The target is a barstar (barnase inhibitor) domain-containing protein from Corynebacterium.

Target sequence: MIITTPVREPRDLYDALARATYRAGRPAPRNLDGMADLIKEFGVSRVLCAHWRLPDSDDARVRAVLADLGVELQL

Starting antibody Fv: VH: EVKLVESGGGLVQPGGSLRLACATSGFTFSDYGMSWVRQPPGKALEWLGFIDAKFDGYTTEYSASVKGRFTISRDNSQSSLYLQMNTLRAEDSATYYCARDSLYRIGILEYWGQGTLVTVSA VL: DIVMTQSPSSLAVSAGEKVTMNCKSSQSLLTSGGKDNKLAWYQQKPGQSPKLLIYWASTRASGVPDRFTGSGSGTDFALTISSVQAEDLAVYYCKQFYDGSTFGGGTKLEIK

The two are predicted to dock like this:
């Protein structure tokens, strides 16, 4: 899965994942729990993002969650 | 080494207020969502509500039984969770537990405190 | 609101026996992907705080013995203890975490 838009805050990530997976009319996840549900529903195993700009503490948190879900993050 | 300790329970009159605290240690408190659960003597467990971690903006959710009367809050600088209980009723008499949710899943209560007893009696 | 119904309300068995207790939800607990059930089981021994046993309907929490097995999907779930031990004396609660959380009424297990 390729994310082409900048990710500067958690909402940017949730919106990008929803655009790549959900049909029109399904709302994006609002939290990490909802993001995990999306990842499992669509079998997401890899995320490529060229413009990864989360603050350090948010970056560490997302990487830990993605690792636990078995998702490879490639920048 | 994860530790949750509730305090602030006691005897209170109907219509009164009480504030419970949950002191935590052994983990990075701001990373975890937290729940309150109560149990009236001899009765089933009842989930009361949840407050999310810093990452997801500290959003709250309440059971219908307490919504509007109870408020969950947290102070990450003191690694503490709070339950403000207003307009107390006899049916609010229970042991109150704090519990830690999992790292990113809401409702998987991995660690629990010992509980604090609240008795609402005239 | 999701209602959780547990049965039986209590039972008594001899040590070494197999026990199955049931939990039914008023609506499906399956996620949109159809892969996960948002159901957990908790054990509460006399005078103690609850302890997480099972989550995702069938995943054992850390340190929980293999004799505890969670099963079921959708609206019908079960907890099975394959060979009951004396220390399993407790009340067992199921809890949905699909929409908020709701505990069942509990099943009290006694050892004869």
């Amino acid at each position: 899965m390729i994310i082409t838009t900048p990710v500067r805050e958690p909402r940017d990530l949730y919106d990008a994942l929803a655009r790549a997976t959900y049909r029109a009319g399904r709302p994006a996840p609002r939290n990490l729990d909802g993001m995990a549900d999306l990842i499992k529903e669509f079998g997401v195993s890899r995320v490529l993002c060229a413009h990864w700009r989360l603050p350090d503490s948010d970056d560490a948190r997302v990487r830990a969650v993605l690792a636990d879900l078995g998702v490879e993050l490639q920048l | 080494e994860v530790k949750l300790v509730e305090s602030g329970g006691g005897l209170v009159q109907p219509g009164g207020s009480l504030r419970l605290a949950c002191a935590t240690s052994g983990f990075t408190f701001s990373d975890y969502g937290m729940s309150w659960v109560r149990q009236p003597p001899g009765k089933a467990l009842e989930w009361l509500g949840f407050i999310d971690a810093k990452f997801d903006g500290y959003t709250t959710e309440y059971s219908a039984s307490v919504k509007g009367r109870f408020t969950i809050s947290r102070d990450n600088s003191q690694s503490s969770l709070y339950l403000q209980m207003n307009t107390l009723r006899a049916e609010d008499s229970a042991t109150y537990y704090c519990a830690r949710d999992s790292l990113y899943r809401i409702g998987i209560l991995e660690y629990w405190g010992q509980g604090t007893l609240v008795t609402v009696s005239a | 609101d999701i209602v959780m119904t547990q049965s039986p309300s209590s039972l008594a068995v001899s040590a070494g026996e197999k026990v199955t207790m049931n939990c039914k939800s008023s609506q499906s607990l399956l996620t949109s992907g159809g892969k996960d059930n948002k159901l957990a089981w908790y054990q509460q021994k006399p005078g103690q705080s609850p302890k997480l046993l099972i989550y995702w309907a069938s995943t054992r929490a850390s340190g929980v013995p293999d004799r505890f097995t969670g099963s079921g999907s959708g609206t019908d779930f079960a907890l099975t203890i394959s060979s009951v031990q004396a220390e399993d004396l407790a009340v067992y609660y199921c809890k949905q975490f699909y929409d908020g959380s709701t505990f069942g009424g509990g099943t009290k297990l006694e050892i004869k």

All structures and binding effects here are computed predictions, with nothing measured in the lab.

The first mutant is HC Y104R (HC is the heavy chain and LC the light, each numbered sequentially). In CDR-H3, Tyr104 lies against target Leu32, Ala36, Val65, Asp68 and Leu69, hydrogen bonds to Asp68, and pairs its backbone with that of Asp33. Computed binding goes down sharply from the starting design, which remains the baseline. No reliable bound arrangement emerges, probably because this largely hydrophobic patch is a poor home for a charge.

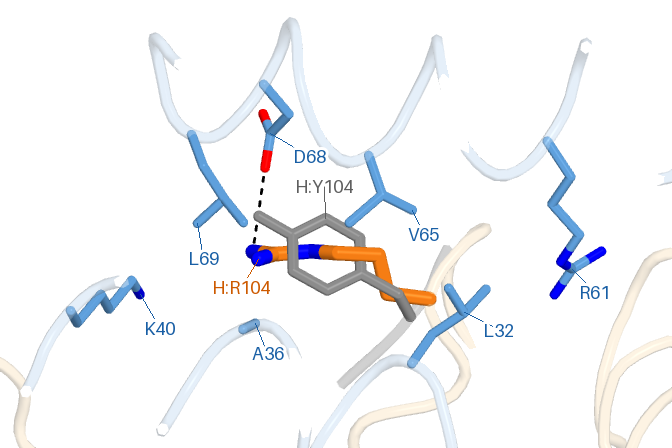
HC Y104R, with the old side chain in gray, the new in orange, and target Leu32, Ala36, Lys40, Arg61, Val65, Asp68 and Leu69 in blue. Here and below, any dashes link polar atoms that lie close in one sampled model; the description keeps to bonds found in a majority of the models.

HC D56E/Y104P replaces the same tyrosine along with CDR-H2 Asp56, which touches target Asn31 and hydrogen bonds to Tyr14 and the Leu32 backbone. Computed binding goes far down, and the complex cannot be modelled with confidence. Proline removes the aromatic ring and constrains the loop, while glutamate may overshoot the aspartate's partners. Either could be responsible.

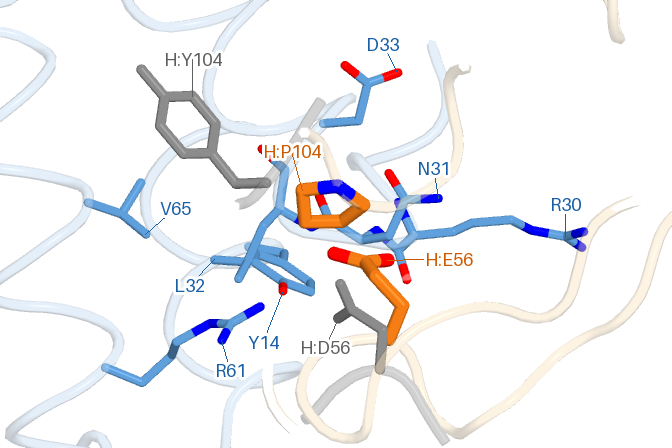
HC D56E/Y104P laid onto the baseline pose, with target Tyr14, Arg30, Asn31, Leu32, Asp33, Arg61 and Val65.

Next is HC D52S/F55H, in CDR-H2. Asp52 only grazes target Asn31, whereas Phe55 nestles among target Pro10, Leu32, Asp58, Arg61 and Val62. Here computed binding goes down. Ser52 makes no lasting contact, and His55 keeps only Leu32 and Arg61. Hydrogen bonds also disappear between HC Asp56 and target Tyr14, and between the HC Asp31 and Leu103 backbones and target Arg61. The smaller, more polar ring plausibly fills the site less well, though the serine may contribute.

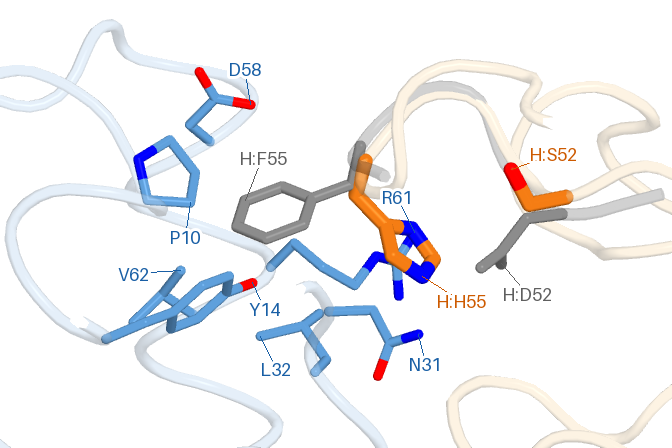
HC D52S/F55H with target Pro10, Tyr14, Asn31, Leu32, Asp58, Arg61 and Val62.

HC Y104N puts a small amide where the tyrosine spans the hydrophobic patch and bonds to target Asp68. Computed binding goes down a long way. Asn104 reaches only Leu32 and Val65, and although HC Ile106 gains a backbone hydrogen bond to the target, HC Asp56, Leu103 and Arg105 lose hydrogen bonds. The large ring seems to support the surrounding interface as well as covering its own patch.

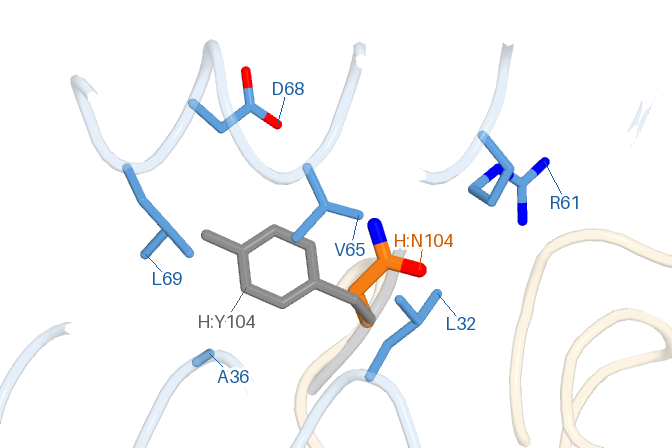
HC Y104N with target Leu32, Ala36, Arg61, Val65, Asp68 and Leu69.

With HC F55K, lysine replaces the ring lying between target Pro10, Leu32 and their neighbours. Computed binding goes down steeply, leaving no dependable model of the complex. A likely cause is that a positive charge now faces nonpolar side chains and target Arg61.

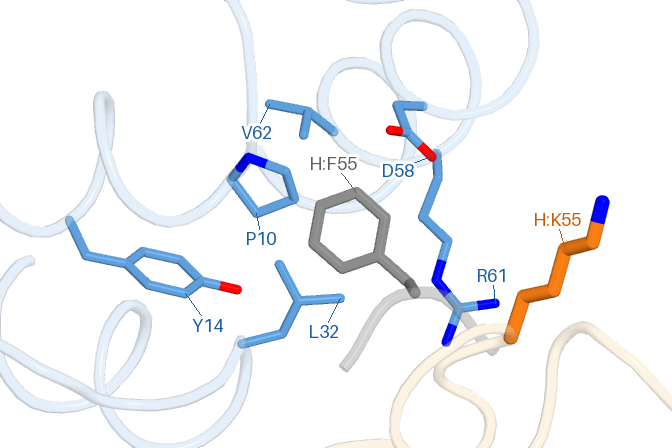
HC F55K laid onto the baseline pose, with target Pro10, Tyr14, Leu32, Asp58, Arg61 and Val62.

HC R105K changes a CDR-H3 arginine that forms salt bridges with target Asp33 and Asp37, hydrogen bonds to the Asp33 backbone, and rests on Ala36 near the like charge of Lys40. Computed binding goes down heavily. Lysine preserves the salt bridges and hydrogen bond, but leans on Asp33 in place of Ala36. Charge alone appears insufficient, and arginine's reach and flat end may matter, although so modest a contact change hardly explains the size of the drop.

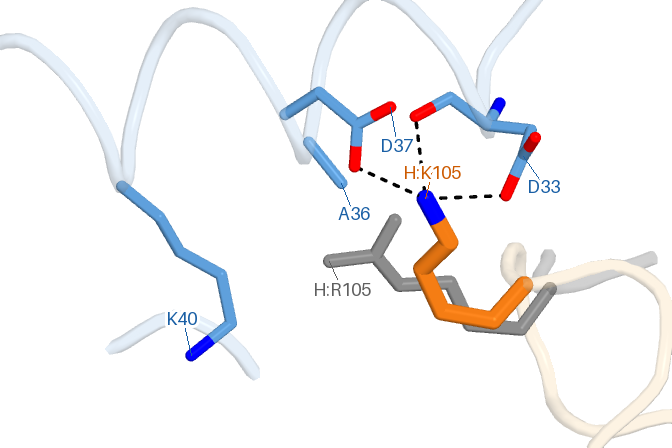
HC R105K with target Asp33, Ala36, Asp37 and Lys40.

In CDR-H1, HC D31S replaces an aspartate that holds target Arg61 through a salt bridge and a backbone hydrogen bond. Computed binding is about unchanged, and the substitution is not kept. Serine retains the backbone bond, which suggests that the salt bridge adds little, perhaps because water competes for it.

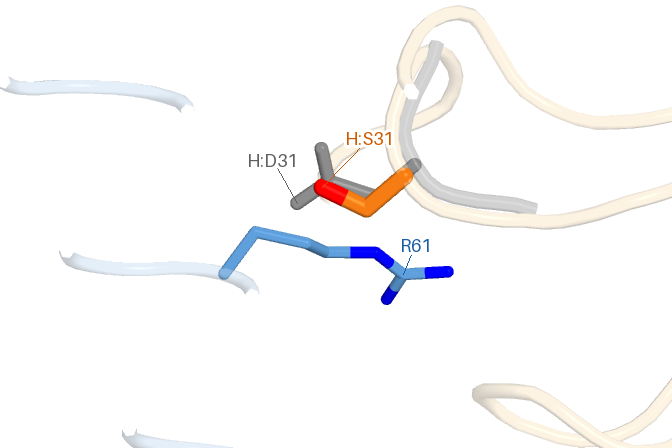
HC D31S with target Arg61.

LC S32D adds a charge in CDR-L1, where the serine brushes target Arg26 and Glu41. Computed binding holds roughly level, so the baseline stays. The aspartate forms a salt bridge with Arg26 but also sits near Glu41, and the attraction and repulsion may cancel.

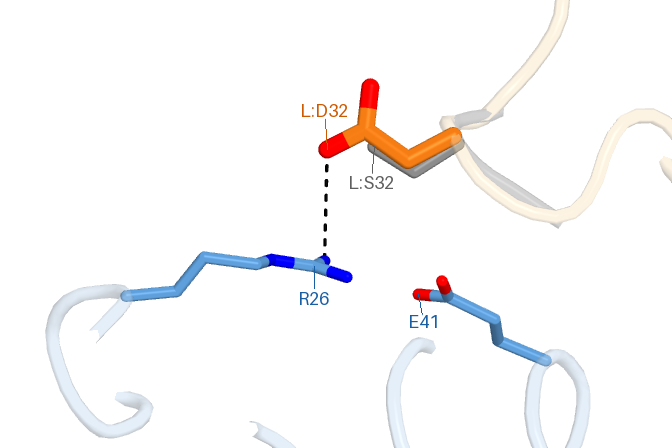
LC S32D with target Arg26 and Glu41.

HC Y104L swaps the tyrosine covering target Leu32, Ala36, Val65 and Leu69 for an aliphatic side chain. This sends computed binding far down, with no trustworthy placement of the antibody. Hydrophobicity alone is apparently not enough, since leucine lacks both the broad ring and the hydroxyl that can reach target Asp68.

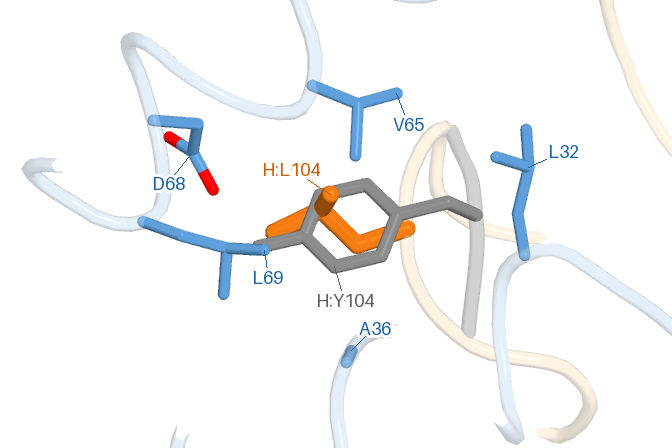
HC Y104L with target Leu32, Ala36, Val65, Asp68 and Leu69.

HC A53E/L103Y alters residues around target Arg61. Ala53 in CDR-H2 scarcely meets it, while Leu103 in CDR-H3 lies against it and makes a backbone hydrogen bond to it. Computed binding goes up, and this mutant becomes the baseline. Tyr103 rests against Arg61 and hydrogen bonds to it, Glu53 only skims target Leu32 and Arg61, and HC Ile106 gains a backbone hydrogen bond to target Asp33. An aromatic ring and a nearby acid could each suit an arginine, so the credit belongs to the pair.

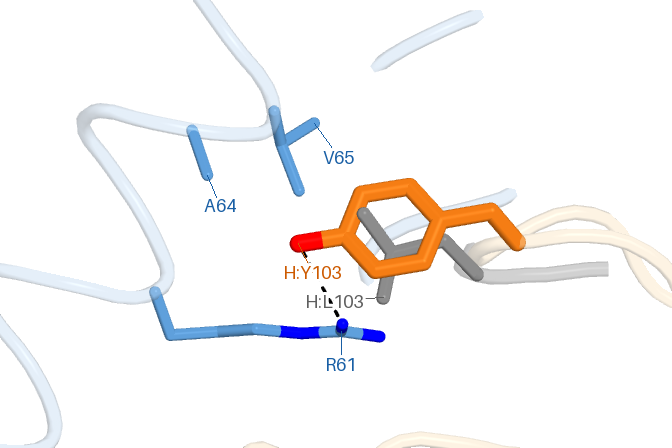
HC L103Y with target Arg61, Ala64 and Val65.

The following mutant is HC I106R/LC S32P. Ile106 in CDR-H3 touches target Asp33 and bonds to it through its backbone, while LC Ser32 sits at the fringe by target Arg26 and Glu41. Computed binding hardly moves, and neither substitution is carried forward. The contacts are preserved, suggesting that they depend little on these side chains.

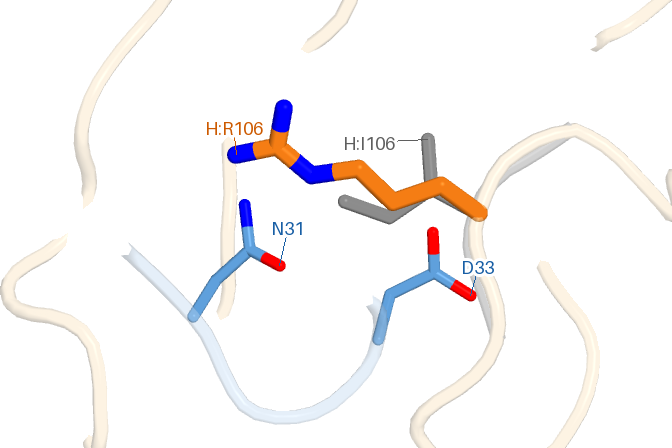
HC I106R, from the paired mutant, with target Asn31 and Asp33.

LC K38R exchanges the CDR-L1 lysine that forms salt bridges with target Asp33 and Asp37. There is no real change in computed binding, and the baseline keeps lysine. Arginine makes the same bridges, and HC Tyr103 picks up a backbone hydrogen bond to target Arg61. Either positive side chain seems adequate here, unlike at HC position 105.

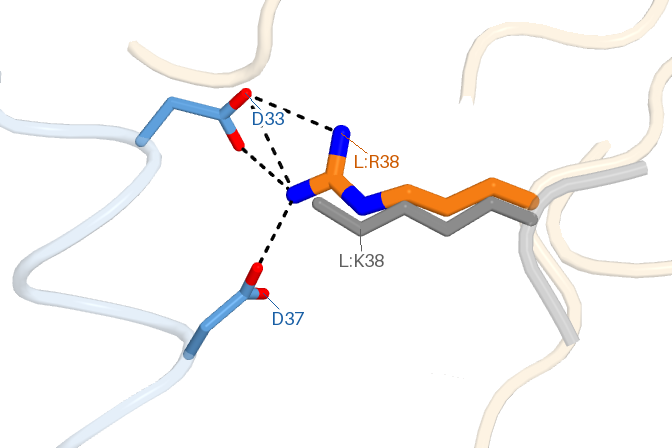
LC K38R with target Asp33 and Asp37.

HC I106R then appears alone, replacing the isoleucine beside target Asp33. Computed binding stays about where it is, as does the baseline. Arg106 still touches Asp33 but loses the backbone hydrogen bond and forms no salt bridge. Simply placing a positive charge near an acid does not appear to secure a useful pairing.

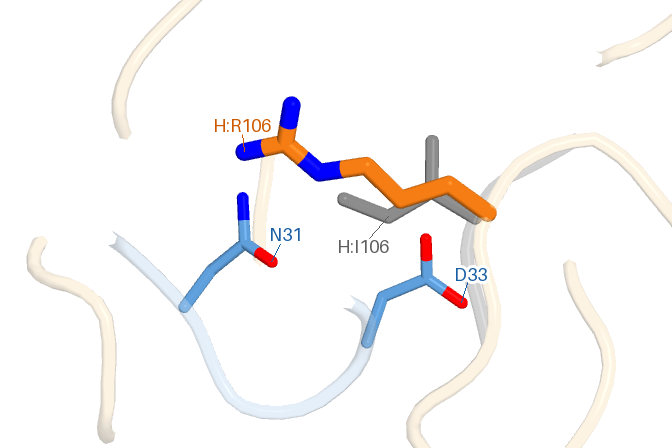
HC I106R alone, with target Asn31 and Asp33.

HC S102F places a bulky ring at a CDR-H3 serine that has no persistent contact with the target. Computed binding goes down drastically, and no convincing complex is predicted. Direct contacts do not explain this. The ring may crowd the loop and displace the neighbouring residues that do meet the target.

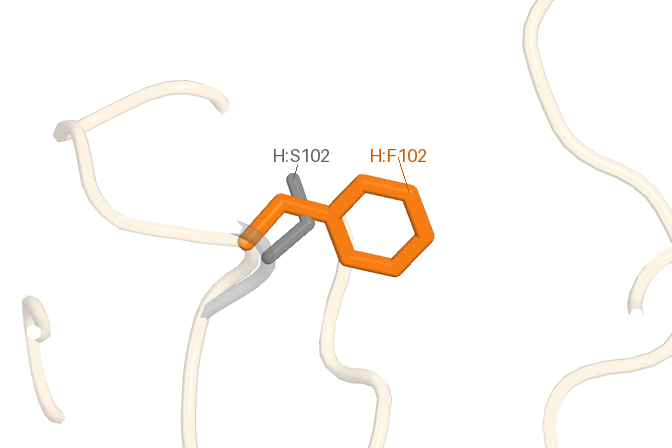
HC S102F laid onto the baseline pose, with no target residue near enough to draw.

In HC R105Y, tyrosine replaces the arginine that bridges target Asp33 and Asp37 and lies on Ala36. Computed binding goes down. Tyr105 keeps the Ala36 contact and hydrogen bonds to target Lys40, while HC Tyr103 gains contact with target Ala64 and a backbone bond to Arg61. These additions apparently fail to repay the lost salt bridges. Taken with the lysine mutant, this suggests that the site needs charge and shape together.

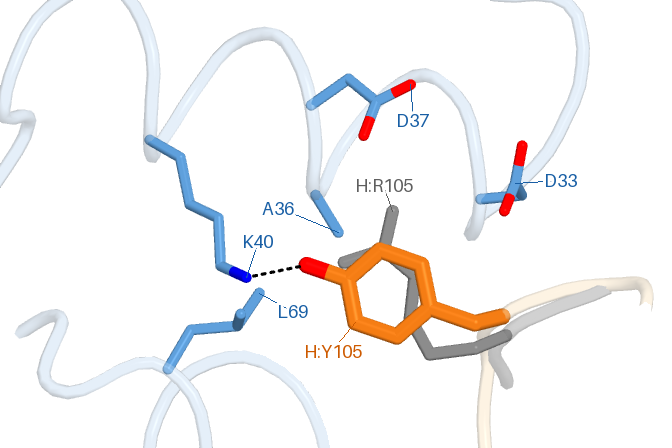
HC R105Y with target Asp33, Ala36, Asp37, Lys40 and Leu69.

HC Y58E changes a CDR-H2 tyrosine that does not consistently touch the target. Computed binding goes up, and the substitution joins HC A53E/L103Y in the baseline. Glu58 makes no stable contact either, so the cause is uncertain. In this model HC Glu53 forms a salt bridge with target Arg61, so a small loop adjustment is possible, as is a longer-range electrostatic effect.

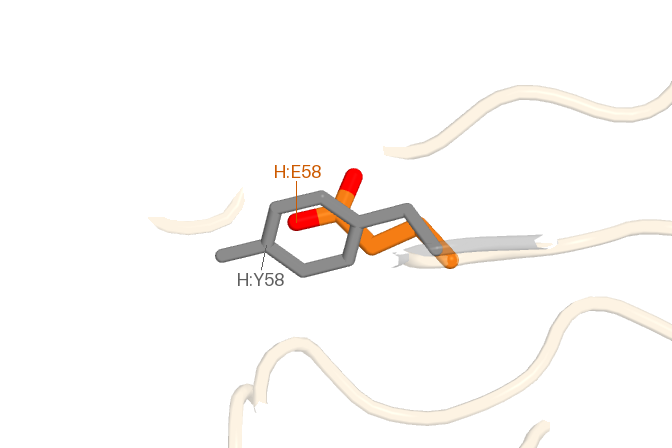
HC Y58E, with no target residue near enough to draw.

HC D56K reverses the charge of the aspartate that touches target Asn31 and hydrogen bonds to Tyr14 and the Leu32 backbone. Computed binding goes down severely, and the antibody has no well-defined position. Lysine is longer and cannot accept hydrogen bonds as a carboxylate does, which probably breaks this polar anchor.

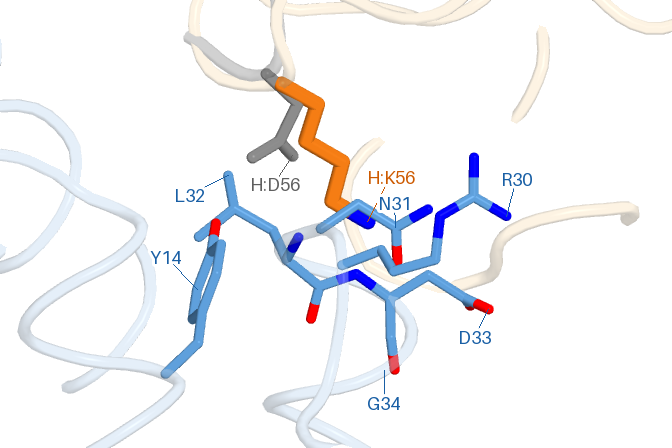
HC D56K laid onto the baseline pose, with target Tyr14, Arg30, Asn31, Leu32, Asp33 and Gly34.

HC E53M/D56F puts hydrophobic residues in place of the glutamate paired with target Arg61 and the aspartate bonded to target Tyr14 and Leu32. Computed binding goes down by a wide margin, without a credible bound structure. Neither replacement can reproduce those polar interactions. Losing Asp56 may be enough, given the other mutants there, but the effects are not separated.

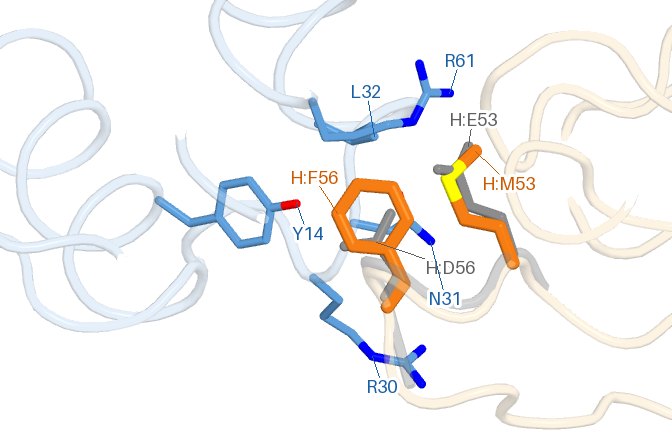
HC E53M/D56F laid onto the baseline pose, with target Tyr14, Arg30, Asn31, Leu32 and Arg61.

The best design overall is HC A53E/Y58E/L103Y, with the LC unchanged. Its computed binding is higher than that of the starting design, and its interface is predicted with confidence.

Final sequence: VH: EVKLVESGGGLVQPGGSLRLACATSGFTFSDYGMSWVRQPPGKALEWLGFIDEKFDGETTEYSASVKGRFTISRDNSQSSLYLQMNTLRAEDSATYYCARDSYYRIGILEYWGQGTLVTVSA VL: DIVMTQSPSSLAVSAGEKVTMNCKSSQSLLTSGGKDNKLAWYQQKPGQSPKLLIYWASTRASGVPDRFTGSGSGTDFALTISSVQAEDLAVYYCKQFYDGSTFGGGTKLEIK

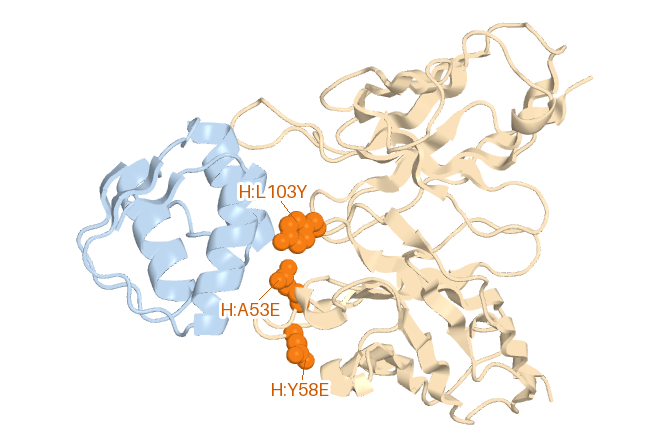
The whole final complex, with the target in pale blue, the binder in pale orange and the HC A53E/Y58E/L103Y side chains as orange spheres.

For this target, the predictions favor aromatic rings on the hydrophobic surface around Leu32, flanked by closely fitted polar groups. HC position 104 prefers tyrosine, which covers target Leu32, Ala36, Val65 and Leu69 while bonding to Asp68. HC position 55 prefers phenylalanine against target Pro10, Leu32 and Val62. Beside it, HC Asp56 supplies a short hydrogen bond acceptor for target Tyr14 and the Leu32 backbone.

The acidic patch of target Asp33 and Asp37 calls for positive partners, specifically arginine at HC 105 and either lysine or arginine at LC 38. Around target Arg61, the predictions favor HC Tyr103 and Glu53 in combination. They also favor glutamate over tyrosine at HC 58, outside the direct contacts.

The changes to avoid, by these predictions, are smaller or charged replacements for HC Phe55 and Tyr104, loss of HC Asp56, bulk at HC Ser102, and even the conservative swap of HC Arg105 to lysine. HC positions 31 and 106 and LC position 32 tolerate the substitutions tried, but gain no computed binding from them.